User: What is the target?

Reply: It is a DUF1033 family protein from an unclassified Enterococcus, possibly just one domain of it.

User: Here are the sequences.

Target: MMYQVIEMYGDNEPWWFFEGWKDDIIDSHQFNNLADALLFYNRKLLELKSTHEIHKEHVGYLNAFWDHDDDRWCEECEDFLQQYFGLLLLKDGQVINLISNDNAPGLIANSKKYRCCKINYENNAQ

Starting nanobody: QVQLVESGGGLVQVGGSLRLSCVVSGSIPEYSKSGWYRQAPGKRREMVADISSSGRTEYAGSVKGRFTISRDNAKKTSYLQMNNVKPEDTGVYYCRLVQSQIYWGQGTQVTVSS

Modelled complex:
């Protein structure tokens, strides 16, 4: 049983899991049990909340943090994209199901490569 | 406690080449997203090149094919090789490192003259 606390940075909040999302991982720590993982996760959560202007939480230990002046030009989108820091806690590579009657979040793979809606982007490797 | 120090800037002739270096000091992880940004007078700071933690590179359209980003993790150093420089490449170049927050260097001036 493996728990991972993951930090991300890129074009998307951590809960989208678009194709290639692991390219945005900037740090990862592994733990054998949930208690140790949660201690590390909660410490990082406080650090990131104190460092960034905006924080949004999504069920399943998924967090986005951002700053208004942190964007990048996206040529495909012909627009600036907000950049996001992410903090995630995963169990065996999956989003942890906290409570479920109707909505048990899981790791969602998406066939779209980018979140940008201005350009219908099929597939392009450089 | 993380510090980024750029070097290698200066005066360069149109069509010439210049290599910028960014040395990272302090206690940092081996895997970080790093990049180079530039700022011309009266303009916003813009991305020039990025290299992801996995080594994937990305470039601004205006420098693609002319500039190359690379890094040497053992030396904690990133490089921007600038070839076939143009007047519009003039500006202050900043190296950037992304961890739990963004770290910037102090900047190094690049001036392209004819």
């Amino acid at each position: 049983m493996m728990y991972q606390v993951i930090e991300m940075y890129g074009d998307n909040e951590p809960w989208w899991f678009f194709e290639g999302w692991k390219d945005d991982i900037i740090d990862s720590h592994q733990f054998n049990n949930l208690a140790d993982a949660l201690l590390f996760y909660n410490r990082k959560l406080l650090e990131l909340k104190s460092t960034h202007e905006i924080h949004k939480e999504h069920v399943g230990y998924l967090n986005a943090f951002w700053d208004h002046d942190d964007d990048r030009w996206c040529e495909e989108c012909e627009d600036f994209l907000q950049q996001y820091f992410g903090l995630l806690l995963l169990k065996d590579g999956q989003v942890i199901n906290l409570i479920s009657n109707d909505n048990a979040p899981g790791l969602i793979a998406n066939s779209k490569k980018y979140r940008c809606c201005k350009i219908n982007y099929e597939n392009n490797a450089q | 406690q993380v510090q980024l120090v750029e070097s290698g800037g200066g005066l360069v002739q149109v069509g010439g080449s210049l290599r910028l270096s960014c040395v990272v000091s302090g206690s940092i992880p081996e895997y970080s997203k790093s990049g180079w940004y530039r700022q011309a007078p009266g303009k916003r700071r813009e991305m020039v090149a990025d290299i992801s933690s996995s080594g994937r590179t990305e470039y601004a359209g205006s420098v693609k094919g002319r500039f190359t980003i690379s890094r040497d993790n053992a030396k904690k150093t990133s490089y921007l090789q600038m070839n076939n420089v143009k007047p519009e490449d003039t500006g202050v170049y900043y190296c950037r490192l992304v961890q739990s927050q963004i770290y910037w260097g102090q900047g190094t001036q690049v001036t392209v003259s004819s």

Where is the site?

Reply: It spans the target's strand residues E7, Y9, I26, D27 and F85, helical residues D23, K44 and T51, and a charged stretch from D70 to E75. The nanobody's CDR3 covers Y9, F85 and T51, CDR2 reaches D23, I25 and R72, and the framework meets D71 and E75. Numbering is sequential along each chain, rather than following an antibody scheme. All structures and binding effects here are computed, not measured.

User: What does Y31K+S32A do to the nanobody?

Reply: Predicted affinity is higher, so this variant becomes the running best. In CDR1, Y31 only grazes the target's I26, and K31 makes no lasting contact. A32 now brushes I26, where a methyl group may suit better than a hydroxyl, but such faint contacts explain little.

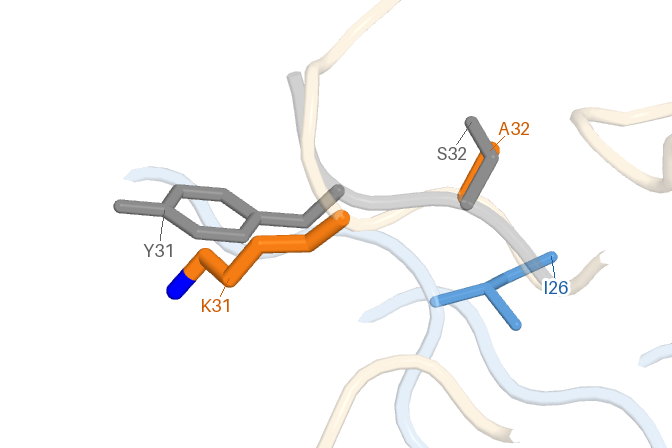
Y31K+S32A beside target I26, with old side chains gray, new ones orange and target residues blue. The close-ups each come from a single predicted structure, whose polar contacts are dashed; the description keeps to bonds found in a majority of the models.

User: And P29S+Q101R on top of that?

Reply: This is predicted to destabilize the complex greatly, and neither substitution is kept. S29 trades proline's contact with the target's D27 for a hydrogen bond to the I26 backbone. In CDR3, Q101 rests against target T51, whereas R101 only skims F85. The binder's S100 loses its hydrogen bonds to E7 and K44, and S53 its bond to I25, which may outweigh the gains.

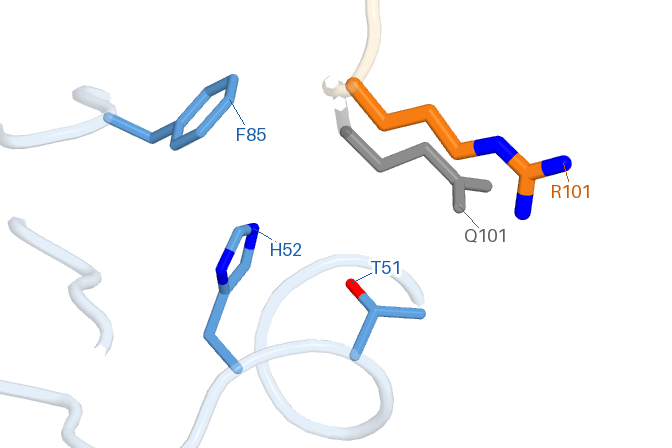
Q101R with target T51, H52 and F85.

User: What about K31F+R56K+Q101R?

Reply: The variant is more likely to bind, by the model, and becomes the running best. F31, like the lysine, has no stable partner. K56 in CDR2 preserves arginine's salt bridge to the target's D23, and this time R101 stays against T51. These contacts don't explain the gain, but Q101R evidently can be accommodated.

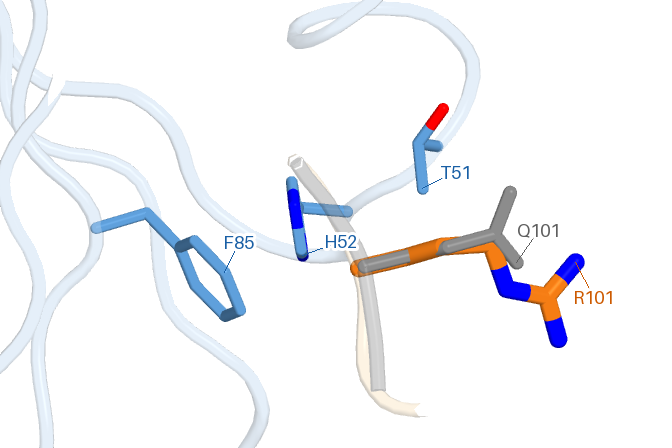
Q101R near target T51, H52 and F85.

User: How does P29S+F31L+S34K+E58D fare?

Reply: Predicted affinity is much higher, and all four substitutions enter the running best. Positions 29 and 31 had been out of contact. Now S29 hydrogen-bonds to the target's D27 and I26 backbone, while L31 lies against both residues. K34 finds no partner, and the shorter D58 keeps the salt bridge to target R72. The binder's S54 and Q99 gain hydrogen bonds to D23 and D27 respectively, though K56 loses its salt bridge. A closer CDR1 fit along this strand is a plausible cause, but no single substitution can take the credit.

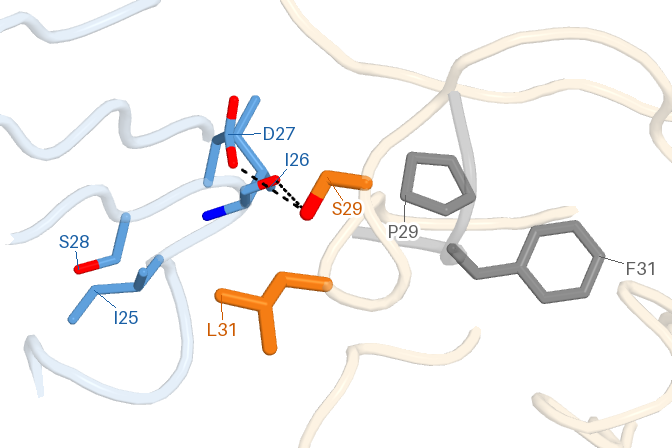
F31L+P29S by target I25, I26, D27 and S28, with the old binder laid onto the new pose.

User: What happens with L31F+A32Y+S54N+I102N?

Reply: The model finds it far less likely to bind, so it is dropped. F31 keeps leucine's contact with the target's D27 but not I26, and Y32 and N102 barely engage. N54 gives up serine's hydrogen bond to D23. The binder's S29 also leaves D27, and D58 its bridge to R72, suggesting that the bulkier CDR1 unsettles the wider fit.

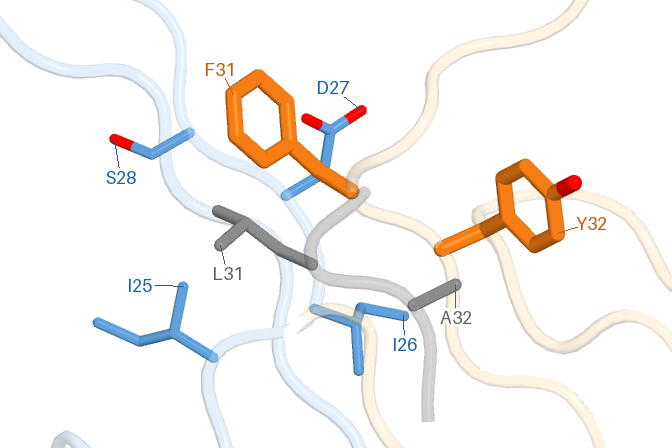
L31F+A32Y with target I25, I26, D27 and S28.

User: And V98F+I102V, both in CDR3?

Reply: Predicted affinity falls sharply, and the running best stands. V98 nestles against the target's Y9 and F85, while F98 reaches only Y9. V102 loses isoleucine's light contacts, and CDR2 loses its hydrogen bonds to I25 and D23. The ring may be too large for valine's space.

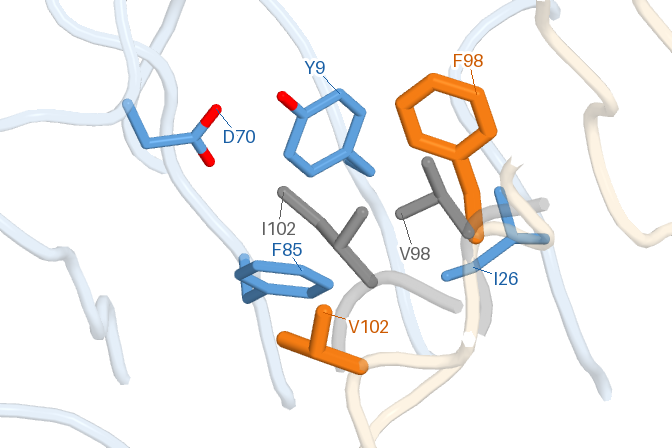
V98F+I102V with target Y9, I26, D70 and F85.

User: What does S54K+D58T+S100E do?

Reply: It is predicted to destabilize the complex strongly and is not kept. K54 loses the hydrogen bond to the target's D23, and neutral T58 loses the salt bridge to R72. S100 had bonded to E7 and K44, whereas E100 sits beside the target's E47, where like charges probably repel.

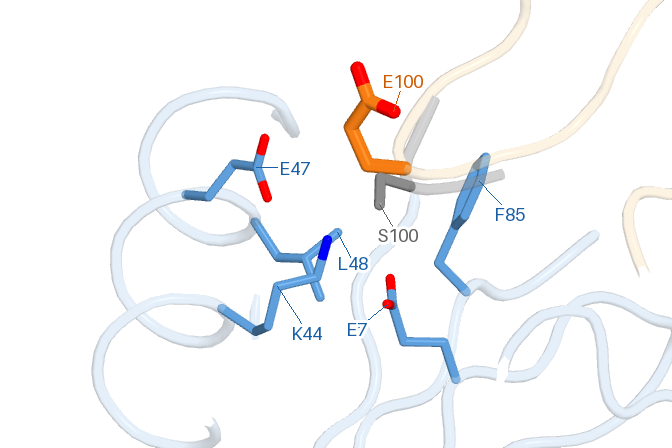
S100E with target E7, K44, E47, L48 and F85.

User: How about L31M+I102R?

Reply: Predicted affinity is essentially unchanged, so the running best stays. M31 keeps leucine's contacts and adds the target's I25. R102 turns a marginal position into salt bridges with D67, D69 and D70. However, the binder's R96 loses its own bridge to D70, and S53 its bond to I25, so gains and losses may cancel.

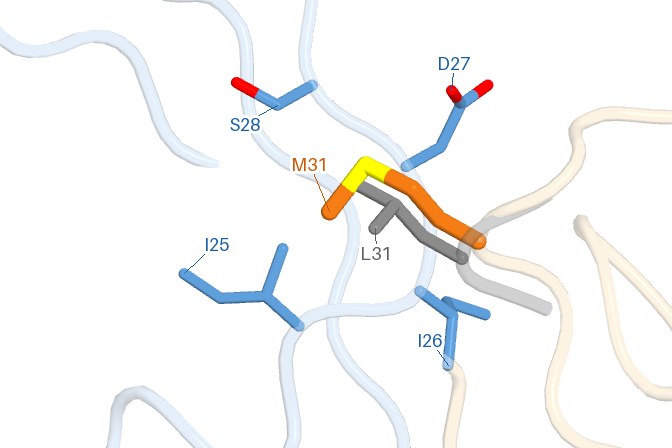
L31M with target I25, I26, D27 and S28.

User: And L31M+Q99N+S100L?

Reply: This one is less likely to bind, by the model, and is set aside. M31 again lies along the target strand. The shorter N99 loses glutamine's hydrogen bond to D27. L100 touches the target's L48 and keeps the backbone bond to H52, but gives up E7 and K44. Since M31 also appears in a neutral variant, the CDR3 losses are the likelier cause.

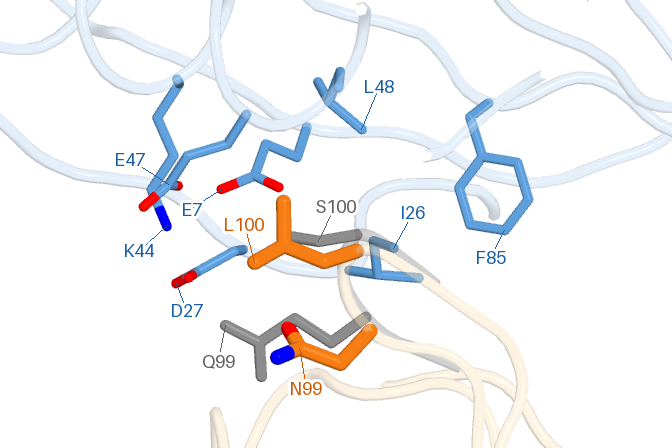
S100L+Q99N with target E7, D27, K44, L48 and neighbors.

User: What comes of A32R+R96L+S100G?

Reply: Predicted affinity is much lower, and nothing carries forward. R32 gains a salt bridge to the target's D27 and a hydrogen bond to the I26 backbone. But L96 loses arginine's hydrogen bond to Y9 and bridge to D70, and G100 retains only the backbone bond to H52. Stripping these polar groups from CDR3 probably costs more than R32 adds.

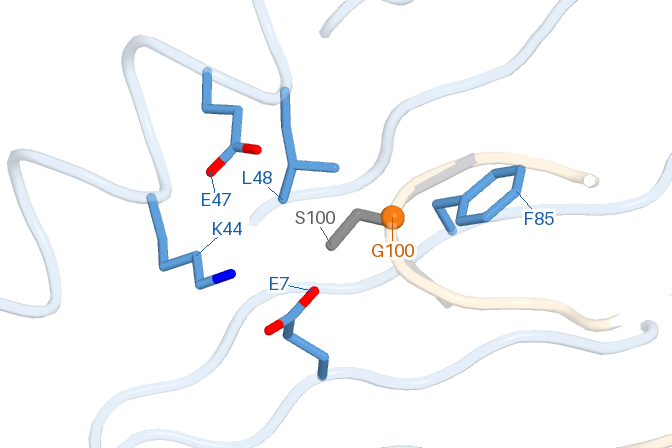
S100G with target E7, K44, E47, L48 and F85.

User: What about L31F+R101L?

Reply: The pair is predicted to destabilize the complex substantially and is discarded. F31 still lies against the target's I26 and D27, adding S28, and L101 still meets T51. The losses are indirect: the binder's S53 and Q99 no longer hydrogen-bond to I25 and D27. Either substitution could be responsible.

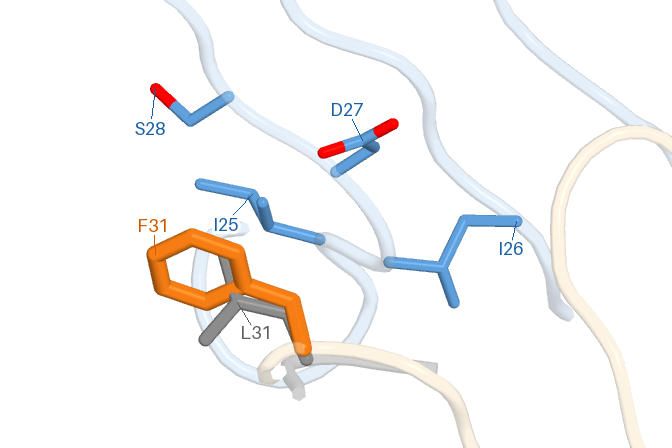
L31F with target I25, I26, D27 and S28.

User: And L31F+A32L+Q99S?

Reply: By the model, binding is much less likely, leaving the running best in place. Here F31 only grazes the target's I25 and I26, and L32 gains nothing over alanine. S99 lacks glutamine's hydrogen bond to D27, and the binder's S29 no longer sits snugly against that residue. A looser hold on this strand may explain the result.

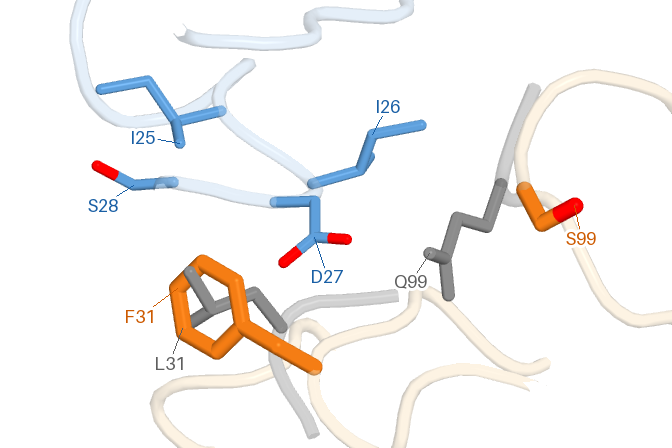
L31F+Q99S with target I25, I26, D27 and S28.

User: How does S53V+D58R+R101I turn out?

Reply: Predicted affinity drops steeply, so it is not adopted. V53 touches the target's I26 but has no hydroxyl for the I25 backbone. R58 finds a salt bridge with D11, yet puts a positive charge beside R72, aspartate's former partner. I101 stays on T51. Repulsion, along with CDR1 losing contacts to I26 and D27, is a likely explanation.

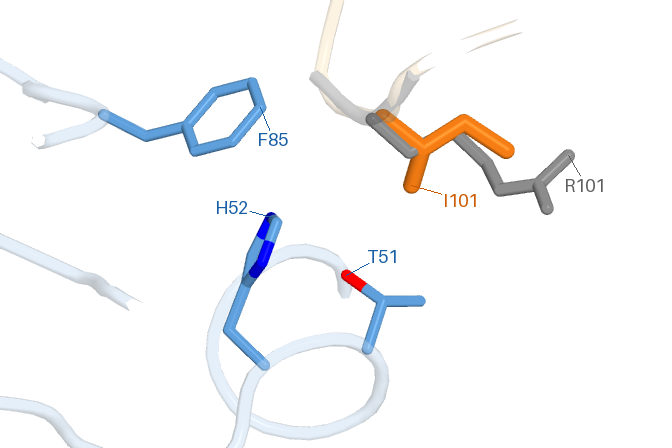
R101I with target T51, H52 and F85.

User: What of L31G+S52P+R101K?

Reply: The complex is predicted to be far less stable, and the variant is dropped. Without a side chain, G31 loses leucine's close fit to the target's I26 and D27. P52 loses a faint contact with D23, and its neighbors S53 and S54 lose their hydrogen bonds, perhaps because proline reshapes CDR2. K101 keeps the T51 contact.

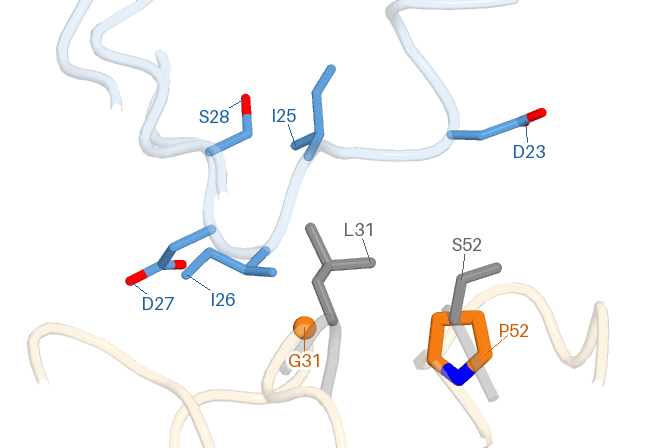
L31G+S52P with target D23, I25, I26, D27 and S28.

User: And A32S+K34M+S53G+R101Q?

Reply: It is about as likely to bind, by the model, so the running best is retained. S32 forms a backbone-to-backbone hydrogen bond with the target's I26, M34 has no partner, as with lysine, and Q101 keeps T51. G53 loses the bond to I25, and the binder's S54 and D58 let go of D23 and R72. The new backbone bond may compensate, or those CDR2 contacts may be dispensable.

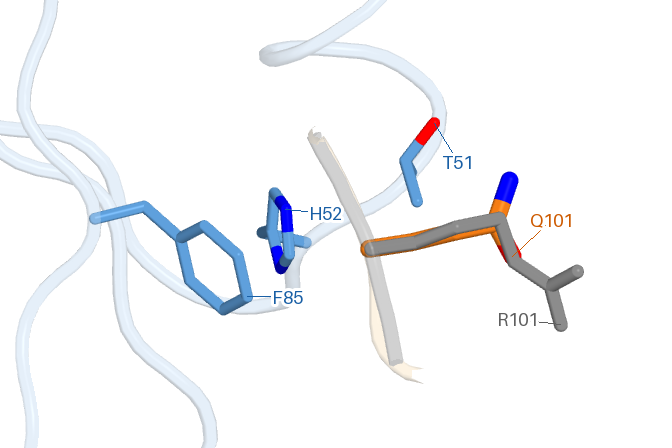
R101Q with target T51, H52 and F85.

User: What does L31F+R101P do?

Reply: Predicted affinity is far lower, and neither substitution is kept. F31 spreads along the target from I25 to S28, but P101 loses T51. The binder's R96 also loses its bridge to D70, and S53 its bond to I25. Proline may distort CDR3, although every variant with L31F fares poorly, so the phenylalanine could contribute.

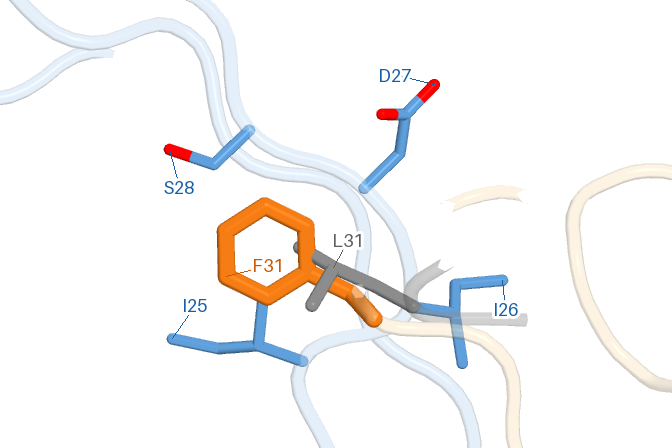
L31F beside target I25, I26, D27 and S28.

User: And L31I+V98D?

Reply: The model rates it much less likely to bind, and it is not kept. No reliable pose emerges, so the new contacts are unknown. L31 had rested against the target's I26 and D27, and V98 against Y9 and F85. Putting a charge against those aromatic rings is plausibly costly, though the effect of I31 cannot be separated.

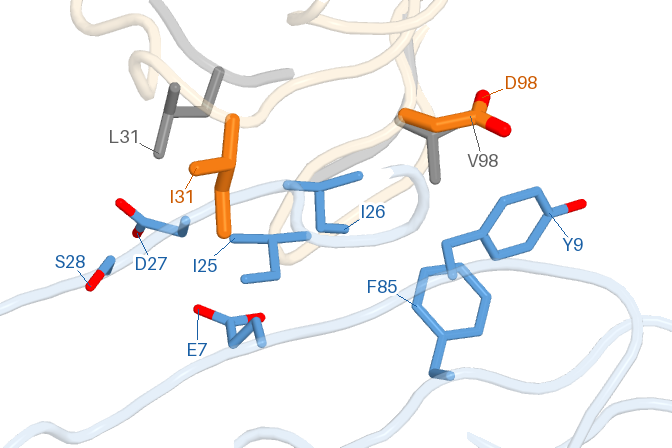
L31I+V98D laid onto the earlier design's pose, with target Y9, I26, D27, F85 and neighbors.

User: Which design is best overall?

Reply: It is the fourth variant, which differs from the start by P29S+Y31L+S32A+S34K+R56K+E58D+Q101R. Its predicted affinity is much higher than the starting nanobody's, and its interface is modelled with confidence.

Final nanobody: QVQLVESGGGLVQVGGSLRLSCVVSGSISELAKKGWYRQAPGKRREMVADISSSGKTDYAGSVKGRFTISRDNAKKTSYLQMNNVKPEDTGVYYCRLVQSRIYWGQGTQVTVSS

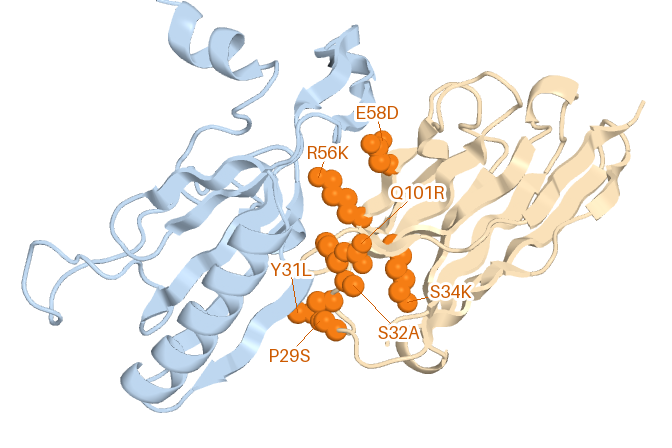
The whole final complex, with the target pale blue, the binder pale orange and side chains that differ from the start as orange spheres.

User: So what does this target want from a binder?

Reply: Every variant combines substitutions, so these preferences are inferences. Along the target's I26 and D27, the predictions favor a small hydrogen-bonding serine at binder position 29, leucine or methionine at 31, a small residue at 32, and glutamine at 99.

In the rest of CDR3, they favor arginine at 96 for the target's Y9 and D70, a compact hydrophobic valine at 98 for Y9 and F85, serine at 100 for E7 and K44, and arginine or glutamine at 101 against T51. Binder R44 and an acidic residue at 58 complement the target's D71 and R72, while S53 and S54 bond to I25 and D23, though one variant loses these CDR2 contacts at no net predicted cost.

The predictions disfavor like charges facing the target's E47 or R72, an aromatic or charged residue at binder position 98, bulk at 32, phenylalanine or glycine in place of L31, and proline at 52 or 101. New salt bridges bring no predicted gain in the variants here that also give up the hold of R96 on D70.